# Side-chain choices in a minibinder for a DNA ligase BRCT domain

The target is the BRCT domain of DNA ligase from Salinispora tropica.

Target sequence: QGPRPLEGVTVVVTGTLAGYSRDQAAEAIQSRGGKVTGSVSKKTAFVVVGDNPGTKAEKAAGLKVPVLDEEGFQVLLDAGPEAARAVARV

Starting binder: ETAQERFDRLKRRYNVALKRFSPAELARLVPMADAADNEVDEYGVNDKRAQALLDEALDYIEERMQ

The predicted pose of the binder on its target:
């Protein structure tokens, strides 16, 4: 993969991740060329769900946006969107 | 009801609303729920503004489901 493996990939993060603060999760996505947004839409590539997630997880399920737990988020960061999609829930 | 219990209730009721509400109702509800989520994610469930946003979204849902 090139230096921006998440180019064109929009991610929403909800809840609390054990291994990342909110800023750390955003930086991890953005440094790889991805985009972090606060709202789930049909154009959202992944919703990352930590502890105590809010209503965004429900909207992701309704729009059939792939959902990643923290282990899946690590796969997204380490191996890219195709690998992450394989472990995501829809 | 604690702030966390209220947040959990919003999540349950929102899931029902996504299946039952009209497009017009959802166009109003979804921004309210997003605002509540964003405040909870940023400041925690016990934050006063977060709780006000939770209440607003819940009030809207419960009004429509009566």
């Amino acid at each position: 993969q090139g230096p921006r493996p998440l180019e064109g990939v929009t991610v929403v993060v909800t809840g609390t991740l054990a291994g990342y603060s909110r800023d750390q999760a955003a930086e991890a996505i953005q440094s790889r060329g991805g985009k972090v947004t606060g709202s789930v839409s049909k154009k959202t590539a992944f919703v990352v769900v930590g502890d105590n997630p809010g209503t965004k997880a429900e909207k992701a399920a309704g729009l059939k946006v792939p959902v990643l737990d923290e282990e899946g988020f690590q796969v997204l960061l380490d191996a890219g969107p195709e690998a992450a999609r394989a472990v995501a829930r829809v | 009801e604690t702030a966390q219990e209220r947040f959990d209730r919003l999540k349950r009721r929102y899931n029902v609303a996504l299946k039952r509400f009209s497009p017009a109702e959802l166009a109003r509800l979804v921004p309210m729920a997003d605002a509540a989520d964003n405040e909870v994610d940023e400041y925690g469930v016990n934050d006063k503004r977060a709780q006000a946003l939770l209440d607003e979204a819940l009030d809207y849902i419960e009004e429509r489901m009566q």

All structures and binding outcomes here are computed predictions, not measurements.

## Helix 1 beside the target's Glu58

The first candidate carries L18E, replacing a helix 1 leucine that rests against the target's Glu58. This variant is predicted to bind far worse than the starting design, which remains the reference, the best design so far. The model finds no reliable placement for the variant. A likely reason is that glutamate removes a nonpolar contact and brings one negative charge up to another.

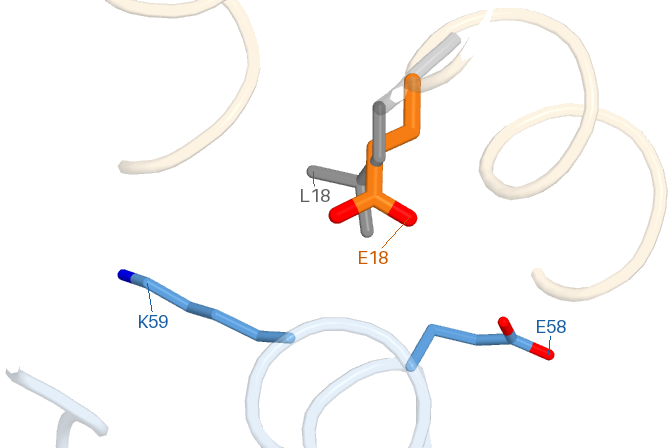
L18E near the target's Glu58 and Lys59, with the old side chain in gray, the new one in orange and target residues in blue. Only one of the repeated predictions is pictured each time, with dashes for its possible hydrogen bonds; some don't hold up in repeat predictions, and the text doesn't count them.

N15R replaces an asparagine, one turn earlier, that also lies against the target's Glu58. The candidate is predicted to bind much more tightly and becomes the reference. Arg15 keeps the contact and adds a salt bridge, suggesting that a long, positively charged side chain suits this acidic spot.

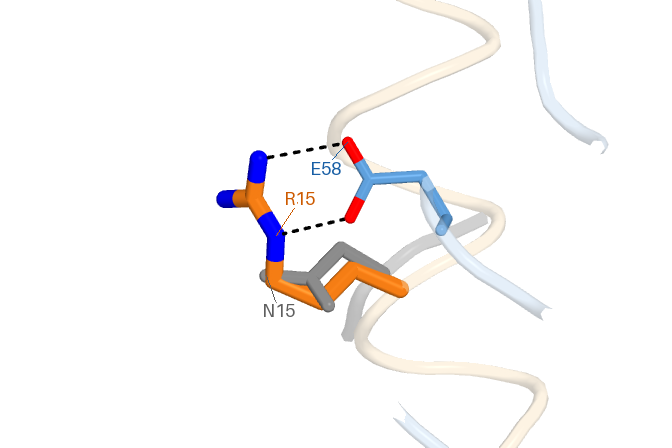
N15R beside the target's Glu58.

## Positions across the three helices

L54M changes a helix 3 leucine that has no lasting contact with the target. The computed effect on binding is positive, and the replacement is carried forward. Met54 makes no lasting contact either. The binder's Lys11 now leans on the target's Thr55, but the contacts do not clearly explain the gain.

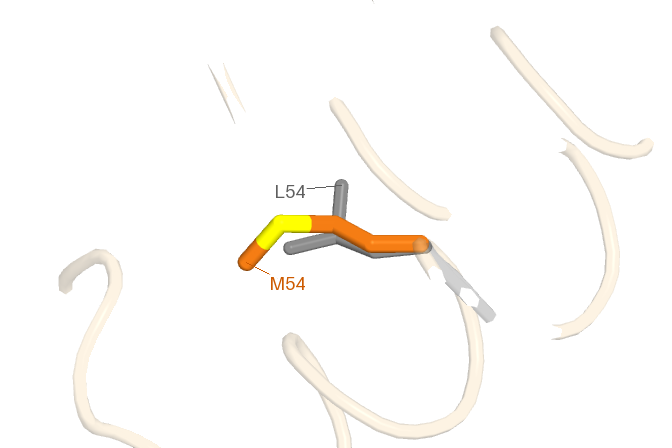
L54M, with no target residue close enough to draw.

In helix 2, D34W replaces an aspartate that hydrogen-bonds to the target's Ser39 and sits against its Lys56. The modelled interface is far worse, so Asp34 stays. No dependable bound arrangement emerges. The bulky indole probably fits poorly where a small carboxylate could accept a hydrogen bond.

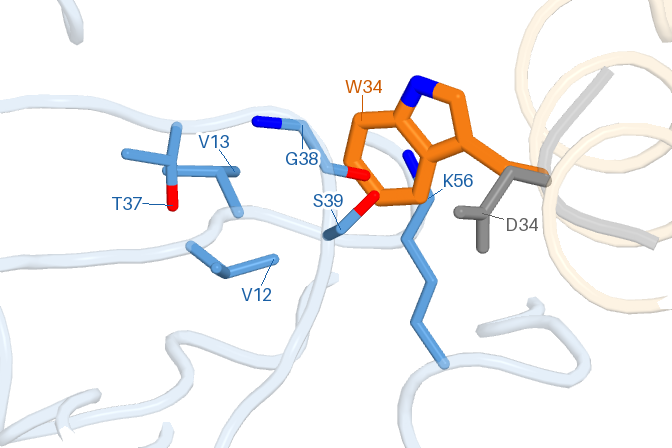
D34W laid onto the earlier design's pose, near target residues including Gly38, Ser39 and Lys56.

E42R reverses the charge of a helix 2 glutamate that forms a salt bridge with the target's Arg22. The candidate is expected to bind about as tightly as the reference and is not kept. Arg42 now sits near a like charge, while the binder also loses an Asp41 salt bridge to the target's Arg22 and a Phe7 contact with its Pro53. These losses leave the neutral result unexplained, though charge pairing with Arg22 may simply be worth little.

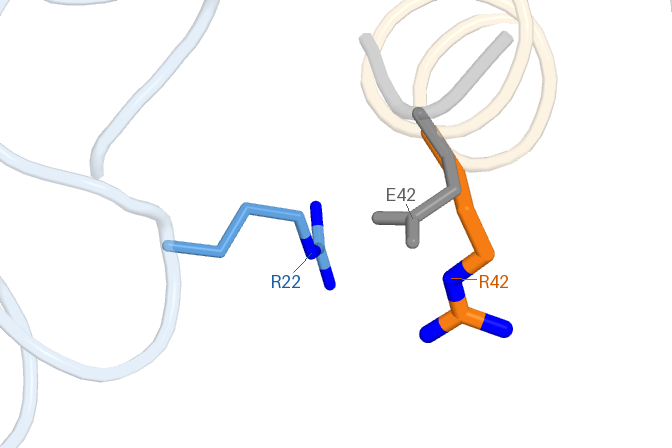
E42R beside the target's Arg22.

Near the start of helix 1, Q4G removes a side chain that hydrogen-bonds to the target's Asn52. The predicted effect is strongly negative, and Gln4 is retained. Gly4 makes no persistent contact, and the binder's Phe7 loses touch with the target's Pro53. Since that Phe7 contact also vanishes in E42R without penalty, the missing hydrogen bond and glycine's tendency to loosen helices are likelier causes.

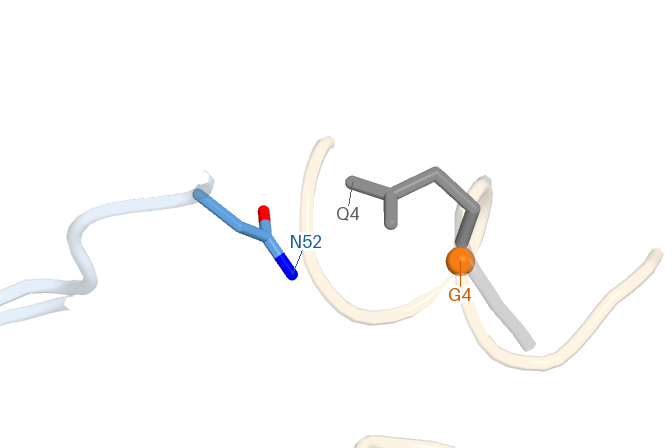
Q4G beside the target's Asn52.

## The acidic face of helix 2 and the flank of helix 1

N38D replaces a helix 2 asparagine that hydrogen-bonds to the target's Lys56. This variant is modelled to bind better and becomes the reference. Asp38 turns the hydrogen bond into a salt bridge. Because the two side chains have nearly the same shape, the added charge is the probable source of the gain.

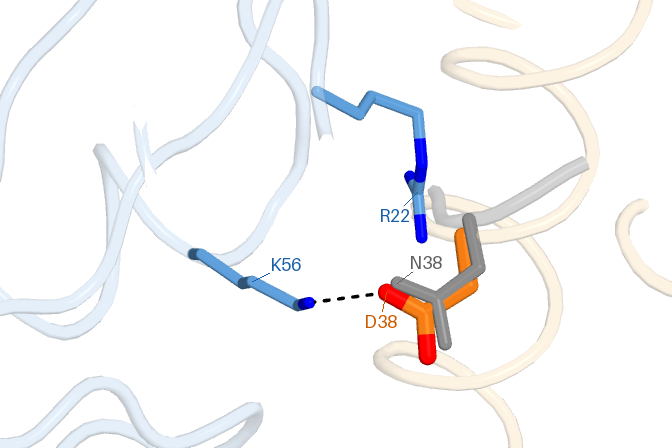
N38D with the target's Arg22 and Lys56.

R13L changes a helix 1 arginine that has no regular partner on the target. Predicted binding is about as tight as before, so the reference stands. Leu13 finds no partner either, which fits a position outside the interface.

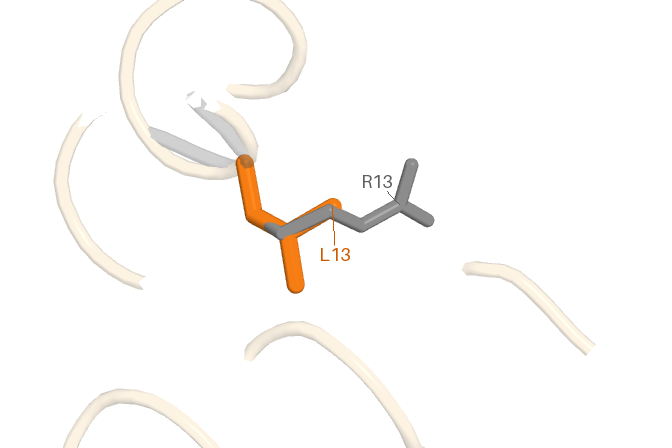
R13L, with no target residue near enough to show.

D34K returns to the binder aspartate that contacts the target's Ser39 and Lys56. The computed effect is strongly negative, and Asp34 again stays. The variant cannot be placed on the target with confidence. Repulsion from Lys56 may contribute, but uncharged tryptophan also fares badly, so the shared problem is probably the exchange of a short hydrogen-bond acceptor for something larger.

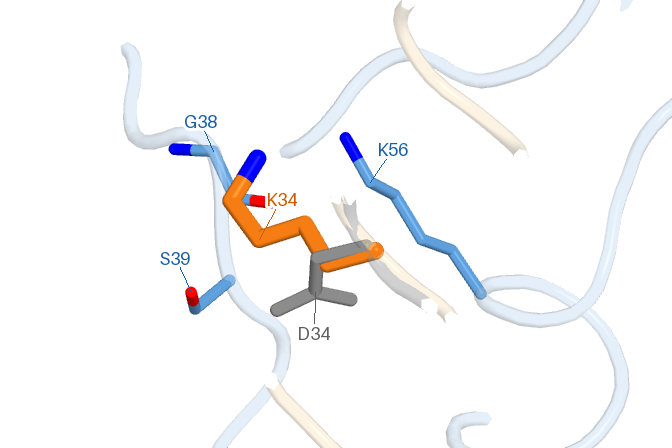
D34K laid onto the earlier design's pose, with the target's Gly38, Ser39 and Lys56.

E42D shortens the binder glutamate paired with the target's Arg22. The variant is predicted to bind about the same, and Glu42 is kept. Asp42 preserves the salt bridge. Together with E42R, this suggests that neither length nor charge matters much here.

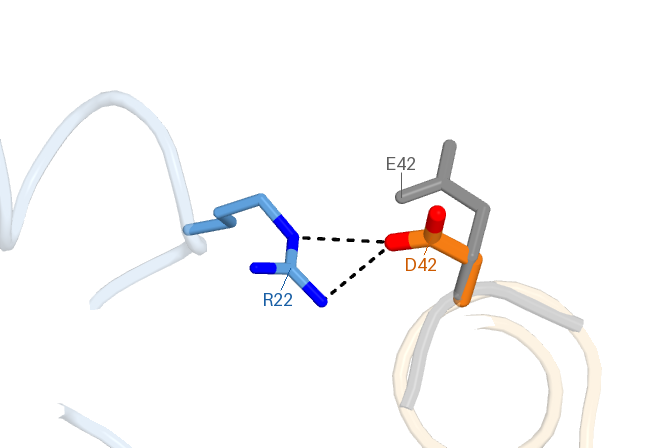
E42D beside the target's Arg22.

D38S replaces the binder aspartate that forms a salt bridge with the target's Lys56. This candidate is expected to bind less tightly than the reference and is set aside. Ser38 only grazes the lysine. Aspartate now ranks above two neutral polar residues, supporting the inference that negative charge counts at this position.

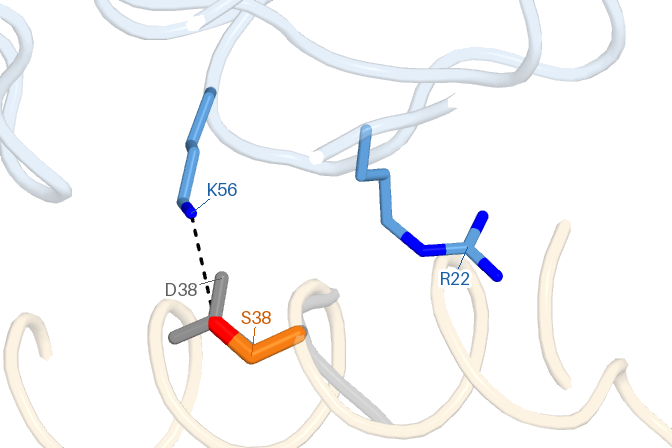
D38S with the target's Arg22 and Lys56.

## Facing the target's Glu58, Gly15 and Lys59

R15Y replaces the helix 1 arginine that lies along the target's Glu58 and pairs with its charge. The modelled effect on binding is negative, so Arg15 stays. Tyr15 still touches Glu58 but forms no salt bridge, and its ring apparently cannot make up for the lost charge.

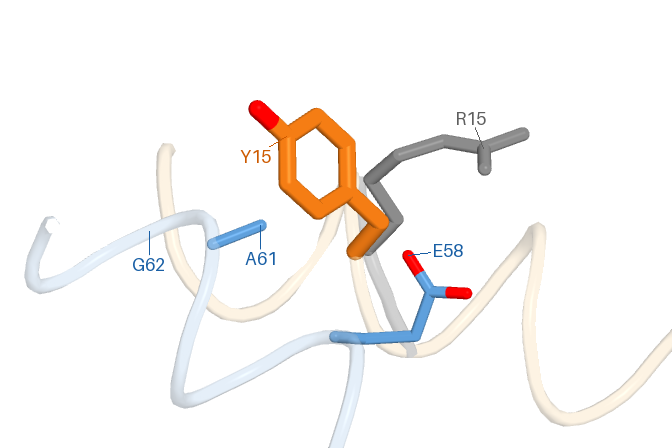
R15Y with the target's Glu58, Ala61 and Gly62.

R15K exchanges the same arginine, the partner of the target's Glu58, for lysine. The computed interface is about as good, and the reference is unchanged. Lys15 rests against Glu58 without a defined salt bridge. Positive charge near the glutamate may therefore matter more than an exact pairing geometry, which would explain why arginine and lysine both outrank asparagine and tyrosine.

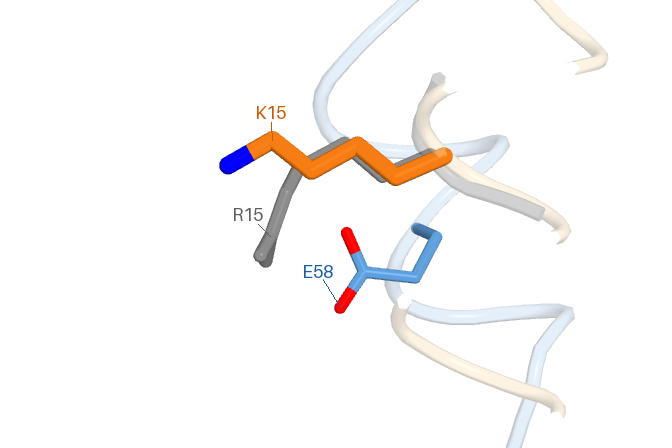
R15K beside the target's Glu58.

In helix 2, D41L replaces an aspartate that touches the target's loop residue Gly15 and hydrogen-bonds to its backbone. The candidate is predicted to bind less tightly and is dropped. Leu41 lies against the target's Gly15 and Arg22, and the binder's Lys11 gains a hydrogen bond to the target's Asn52. These contacts seem not to repay the loss of the backbone hydrogen bond, which a leucine side chain cannot make.

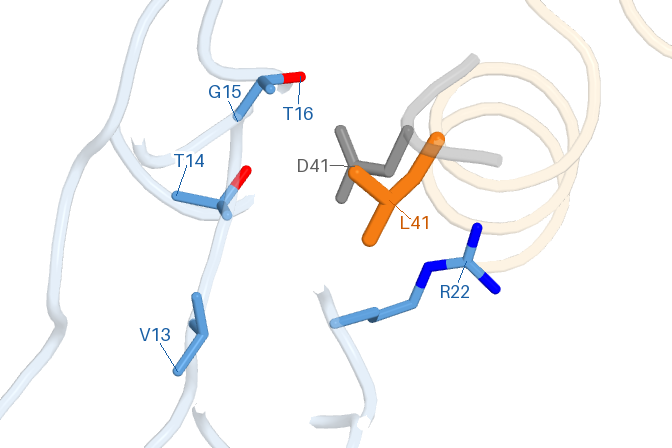
D41L near target residues including Thr14, Gly15 and Arg22.

V30E changes a helix 2 valine that only brushes the target's Lys59. The predicted effect is neutral, so Val30 remains. Glu30 meets Lys59 in a salt bridge, and the binder's Tyr14 also reaches that lysine, but the binder's Lys11 loses its contact with the target's Thr55, and Ala33 its backbone hydrogen bond to the same residue. The gains and losses may cancel.

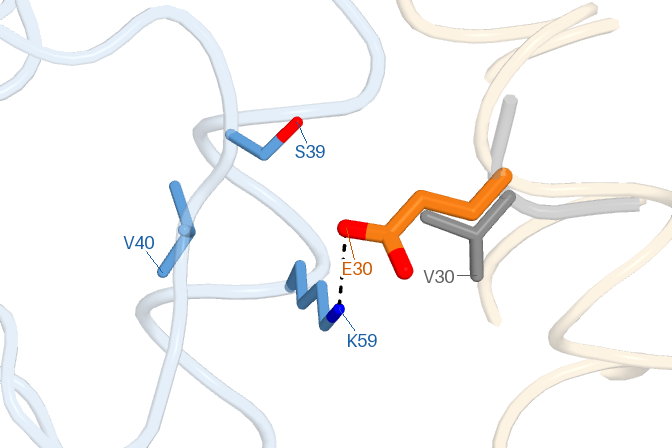
V30E with the target's Ser39, Val40 and Lys59.

V30I adds one carbon to the same valine at the fringe of the target's Lys59. The variant is modelled to bind much like the reference and is not adopted. Ile30 makes fuller contact with the lysine, but extra contact here appears to add little.

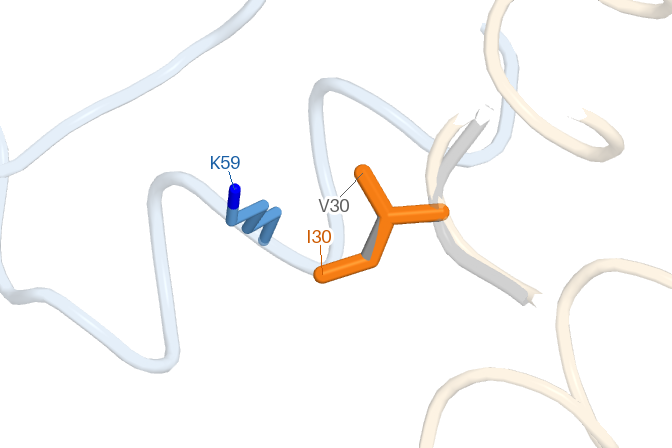
V30I beside the target's Lys59.

## The whole interface

The best design carries N15R, N38D and L54M. It is predicted to bind far better than the starting design, with a confidently modelled interface.

Final binder: ETAQERFDRLKRRYRVALKRFSPAELARLVPMADAADDEVDEYGVNDKRAQALMDEALDYIEERMQ

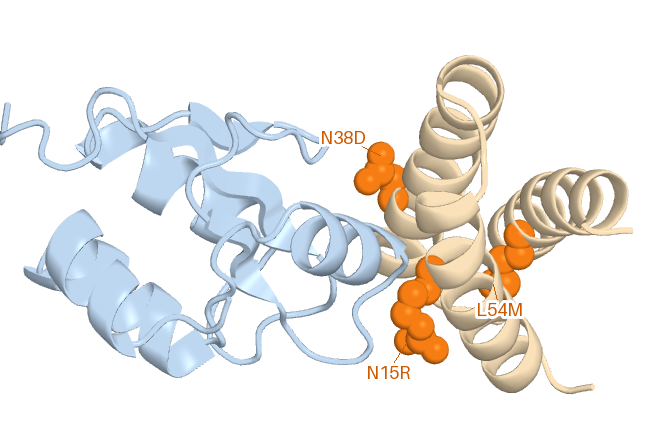
The final complex, with the target in pale blue, the binder in pale orange and the side chains that differ from the start as orange spheres.

The predictions favor a binder that lays two helices against the target's stretch from Asn52 to Lys59. On helix 1, they favor a hydrogen-bonding Gln4 for the target's Asn52, with arginine or lysine at position 15 and a nonpolar Leu18 beside its Glu58. The binder's Phe7, Leu10, Lys11, Tyr14, Ala33 and Asp37 also contact this stretch, mostly around the target's Gly54 and Thr55, though no candidate tests them.

On helix 2, the predictions favor short acidic side chains: Asp34 for the target's Ser39, Asp38 for its Lys56 and Asp41 for the backbone of its Gly15. Methionine is preferred at binder position 54 for unclear reasons, while positions 13, 30 and 42 tolerate the replacements tried. The binder choices to avoid are glycine at 4, an uncharged residue at 15 or 38, glutamate at 18, a large or positive side chain at 34, and a nonpolar one at 41.